The target is a YdcH family protein from an unclassified Sphingobium.

Target sequence: MTLDTRETLDDLFPHDHAVLHALKLHNAHFRTLAQRHHLLTRQIYRIETDIEPACDERLEDLKKERLAILDDMSTLIAQQRS

Starting binder sequence: SPERRRALRRLADELEARYVAVEREYERARASGRASEAELERLFERMWELQRAEARVYRRLAQ

All structures and binding outcomes here are computational predictions, and none has been measured.

## Mutant 1: E16D

With E16D present, the binder's hold on the target is predicted to loosen. In helix 1 of the starting binder, E16 forms a salt bridge with target R42 and a hydrogen bond to target H38. Aspartate keeps the bridge but loses the hydrogen bond, probably because it is shorter. Binder D13 also loses its bridge to target R42.

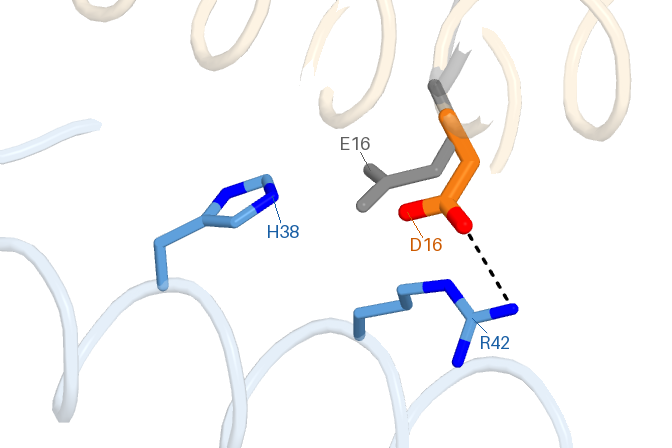
E16D near target H38 and R42, with the old side chain in gray, the new one in orange and target residues in blue. These views use one predicted model apiece and draw its polar contacts as dashes; some don't hold up in repeat predictions, and the text doesn't count them.

## Mutant 2: Y58F

For Y58F, the computed effect on binding is unfavorable. Binder Y58, in helix 2, packs against target Y45, R46 and I51 and hydrogen-bonds to R46. Phenylalanine lacks the hydroxyl and retains only the Y45 contact, suggesting that the hydroxyl helps seat the ring.

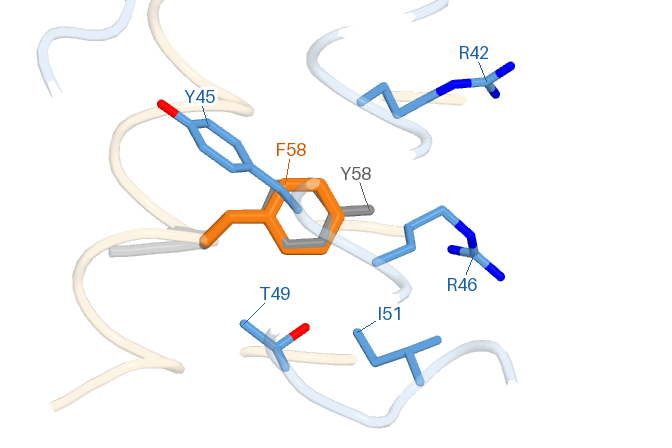
Y58F with target R42, Y45, R46, T49 and I51.

## Mutant 3: R5I

Predicted binding deteriorates after R5I. Near the start of helix 1, binder R5 hydrogen-bonds to the backbone of target T49. The isoleucine side chain cannot donate that bond and finds no lasting contact. The binder shifts and its E37 loses target L25 and H26, so the arginine may help anchor the arrangement.

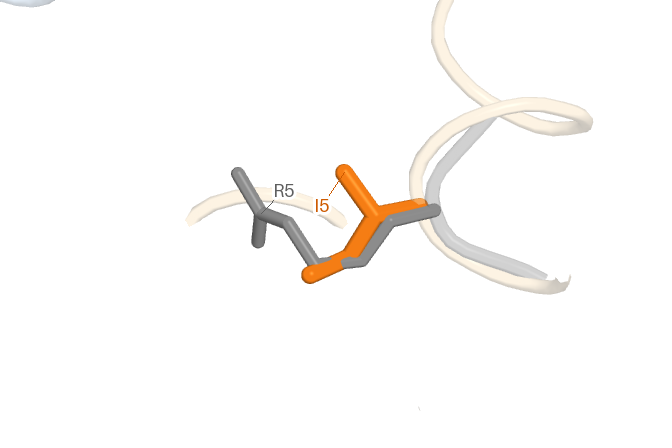
R5I, with the old binder overlaid on the new pose and no target residue near enough to draw.

## Mutant 4: Y19L

Should Y19L be adopted, the target is expected to be held more weakly. Leucine rests against target H38 in helix 1's tyrosine position, but the binder moves. Despite new salt bridges elsewhere, binder R5, R9 and D13 lose contacts with target T49, I51 and R42, respectively. The broad aromatic ring may set the spacing better than a smaller, branched side chain.

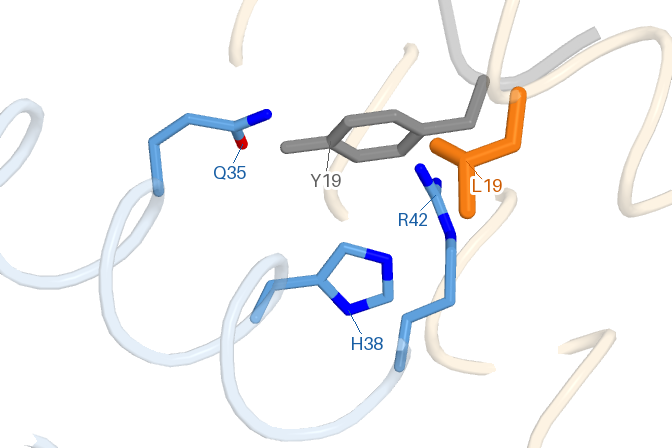
Y19L with target Q35, H38 and R42.

## Mutant 5: E16A

One would expect E16A to bind much more weakly than the starting design, still the best design so far. Alanine loses both the hydrogen bond to target H38 and the salt bridge to target R42, which it only grazes. Alongside the milder loss with aspartate, this suggests that both charge and reach matter at position 16.

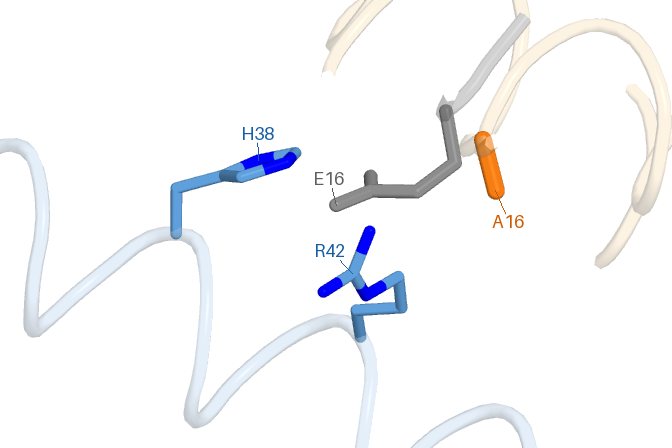
E16A with target H38 and R42.

## Mutant 6: A55F

With A55F in place, the binder's hold is predicted to tighten greatly. Binder A55, in helix 2, only brushes target T8 and Y45, whereas phenylalanine packs against target H38, T41, R42 and Y45. The ring probably fills space that alanine left empty, burying surface among target residues that the binder already engages from other positions. This mutant becomes the best design so far, and F55 is carried forward.

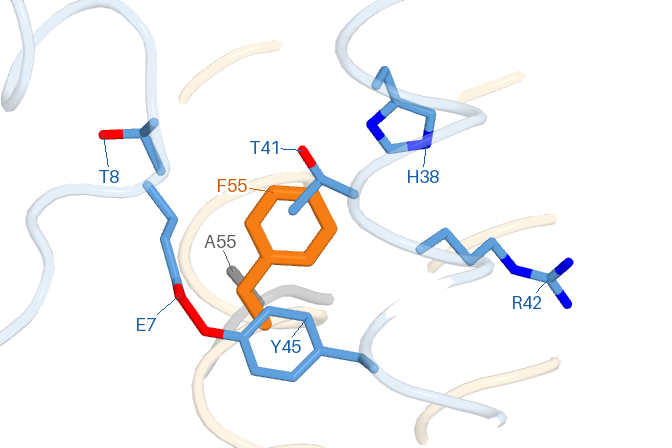
A55F with target E7, T8, H38, T41, R42 and Y45.

## Mutant 7: E54A and R56I

For E54A with R56I, the computed verdict is strongly unfavorable. Alanine removes the salt bridge from binder E54 to target R42, and binder D13 loses its bridge to the same arginine. Position 56 makes no persistent contact as either residue. Lost charge pairing is the likelier cause, although these helix 2 substitutions are not tested separately.

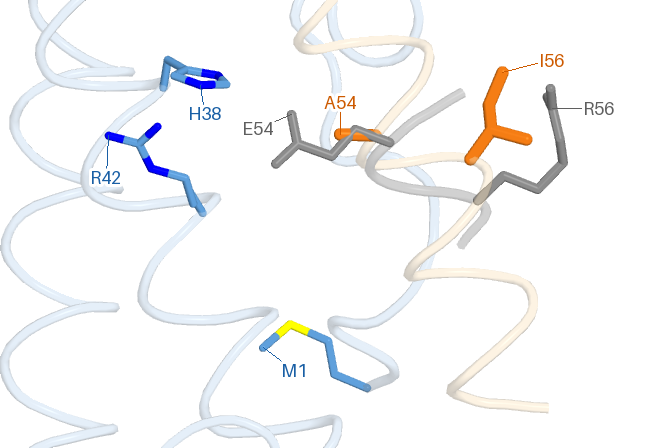
E54A and R56I with target M1, H38 and R42.

## Mutant 8: F44S

Modelled binding remains comparable after F44S. Binder F44, in helix 2, lies against target H21, K24 and L25, while serine makes only glancing contact with K24. New contacts elsewhere, including a salt bridge from binder E27 to target R31, may compensate, or the ring may contribute little. F44 is retained.

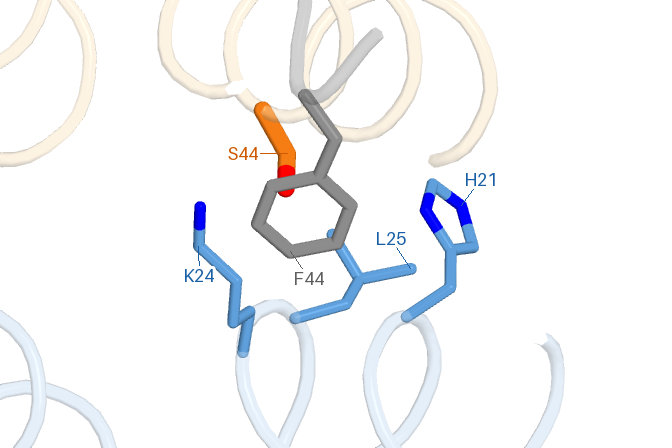
F44S with target H21, K24 and L25.

## Mutant 9: E16D and F55L

Should E16D and F55L be adopted together, the target is predicted to be held far more weakly. Binder D16 again lacks the hydrogen bond to target H38. Leucine at position 55 touches target E7, T41 and Y45 but loses H38 and R42. E16D alone carried a smaller penalty in the starting design, so loss of the ring probably adds to it.

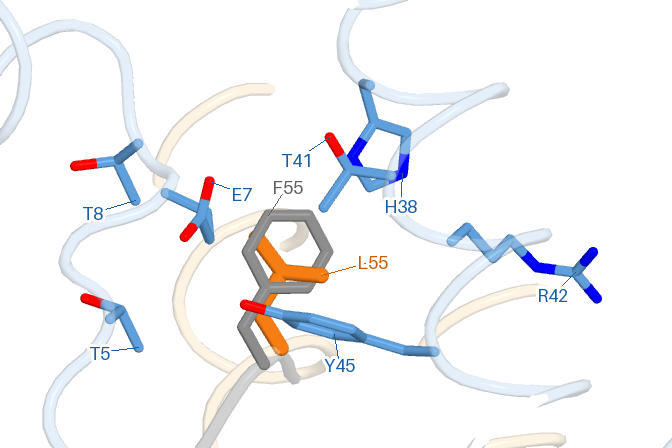
F55L with target T5, E7, T8, H38, T41, R42 and Y45.

## Mutant 10: E27R and E54D

One would expect the mutant with E27R and E54D to bind much more weakly than the best design so far. It yields no reliable placement on the target, so its contacts cannot be read. Binder E27, in helix 1, had lain at the edge of target R31, which might repel an arginine, and shortening binder E54 might strain its salt bridge to target R42. Both explanations are conjectural.

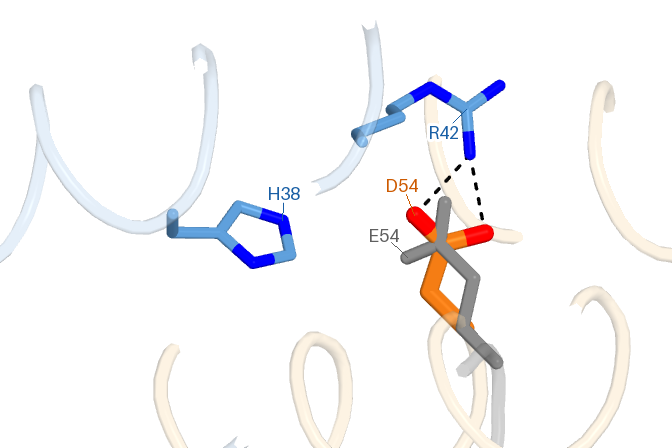
E54D with target H38 and R42.

## Mutant 11: R9K

With R9K present, the predicted hold on the target stays about the same. Lysine preserves the packing of this helix 1 position against target I51, although its charge lies near the like-charged target R46. The hydrocarbon stem common to arginine and lysine may be what counts. R9 is retained.

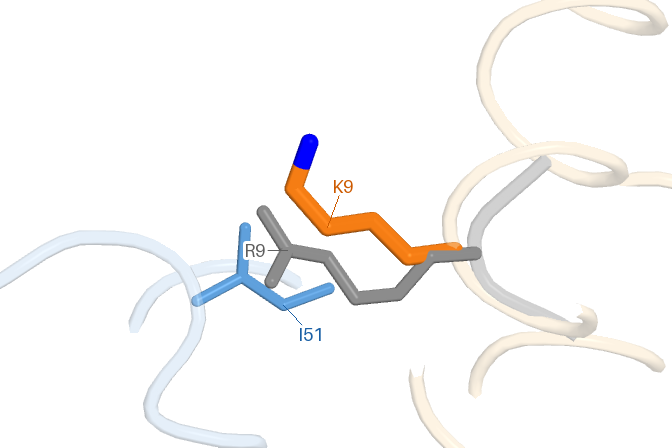
R9K with target I51.

## Mutant 12: F44L

The computed effect of F44L on binding is neutral. Leucine keeps contact with target K24 and L25 and gives up H21, against which binder E41 now packs. Since serine is also tolerated, position 44 appears not to require an aromatic ring. The substitution is not carried forward.

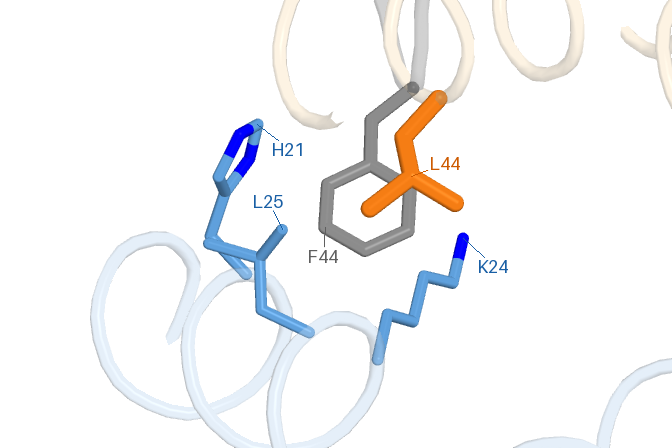
F44L with target H21, K24 and L25.

## Mutant 13: R9L and F55P

Predicted binding deteriorates sharply after R9L and F55P. Binder L9 still meets target I51, but P55 touches only target E7 and Y45, losing H38, T41 and R42. Binder Q51 also loses its hydrogen bond to target H38. Proline is small and tends to distort helices, making it the more plausible cause, though its effect is not isolated.

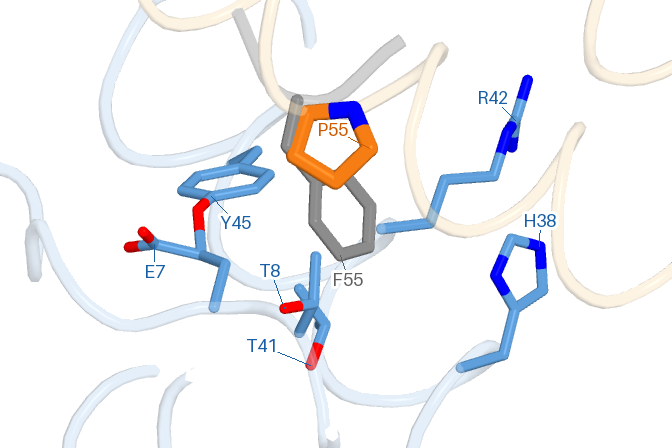
F55P with target E7, T8, H38, T41, R42 and Y45.

## Mutant 14: R60Q

Should R60Q be adopted, the target is expected to be held about equally tightly. Neither side chain makes a sustained target contact from this position near the end of helix 2, which probably explains the indifference. R60 is retained.

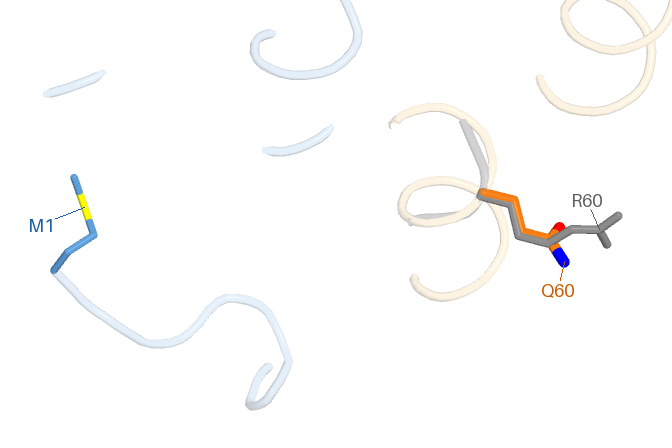
R60Q with target M1.

## Mutant 15: E54L and F55E

One would expect E54L with F55E to bind far more weakly than the best design so far. Binder L54 cannot form the salt bridge to target R42, and E55 trades the ring's broad packing for contact with target T8. The binder shifts, and its D13 loses its bridges to target R42 and R46. Moving the negative charge along by a residue appears to replace neither the charge pair nor the ring, though their shares of the loss are unknown.

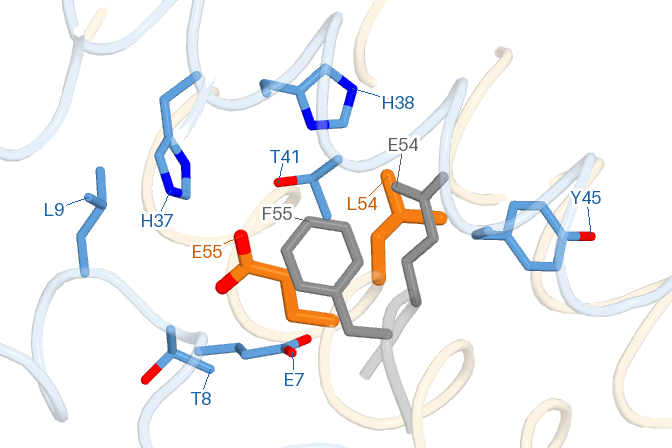
E54L and F55E with target E7, T8, L9, H37, H38, T41 and Y45.

## Mutant 16: M47Q and W48Y

With M47Q and W48Y present, the binder's hold is predicted to tighten. In helix 2, M47 has no stable target contact, whereas glutamine hydrogen-bonds to target K24. Binder W48 packs against target D10, L20 and K24, while the smaller tyrosine lies along target T8, L9 and D10. Binder E23 also gains a salt bridge to target K24, and binder Y26 moves from target R31 to H21. The new arrangement may give the lysine better polar partners, but neither substitution can be credited alone. Both are carried forward.

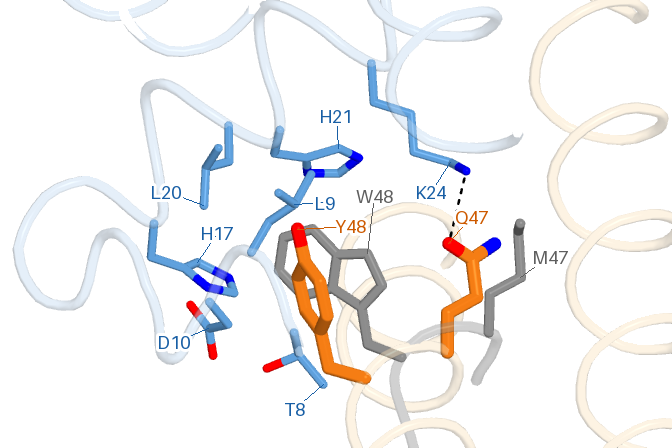
M47Q and W48Y with target T8, L9, D10, H17, L20, H21 and K24.

## Final design and interface preferences

The best design overall combines M47Q, W48Y and A55F. It has a confidently modelled interface and is predicted to bind far better than the starting design.

Final binder sequence: SPERRRALRRLADELEARYVAVEREYERARASGRASEAELERLFERQYELQRAEFRVYRRLAQ

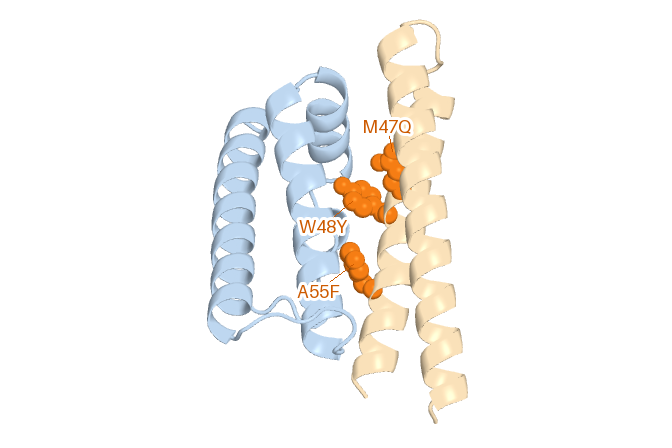
The final complex, with the target in pale blue, the binder in pale orange and the side chains that differ from the start as orange spheres.

The predictions favor a binder built around the target surface from H38 to I51. Phenylalanine at binder position 55, packed among target H38, T41, R42 and Y45, gives the clearest gain. Acidic binder residues D13, E16 and E54 surround target R42, with position 16 apparently needing glutamate's length to reach target H38 as well. Tyrosine is preferred to leucine at binder position 19 and to phenylalanine at 58, and arginine at 5 provides a hydrogen bond to the backbone of target T49.

Elsewhere, the predictions favor binder Q47 and Y48 as a pair, with the amide bonding to target K24 and the ring against target T8 to D10. Binder positions 9, 44 and 60 tolerate the single substitutions tried. The predictions disfavor shortening or neutralizing binder E16, removing the hydroxyl of Y58, and replacing R5 or Y19 with the branched aliphatic residues tested. Replacing binder E54, or putting leucine, proline or glutamate in place of F55, also looks best avoided, although each was tested only alongside another substitution.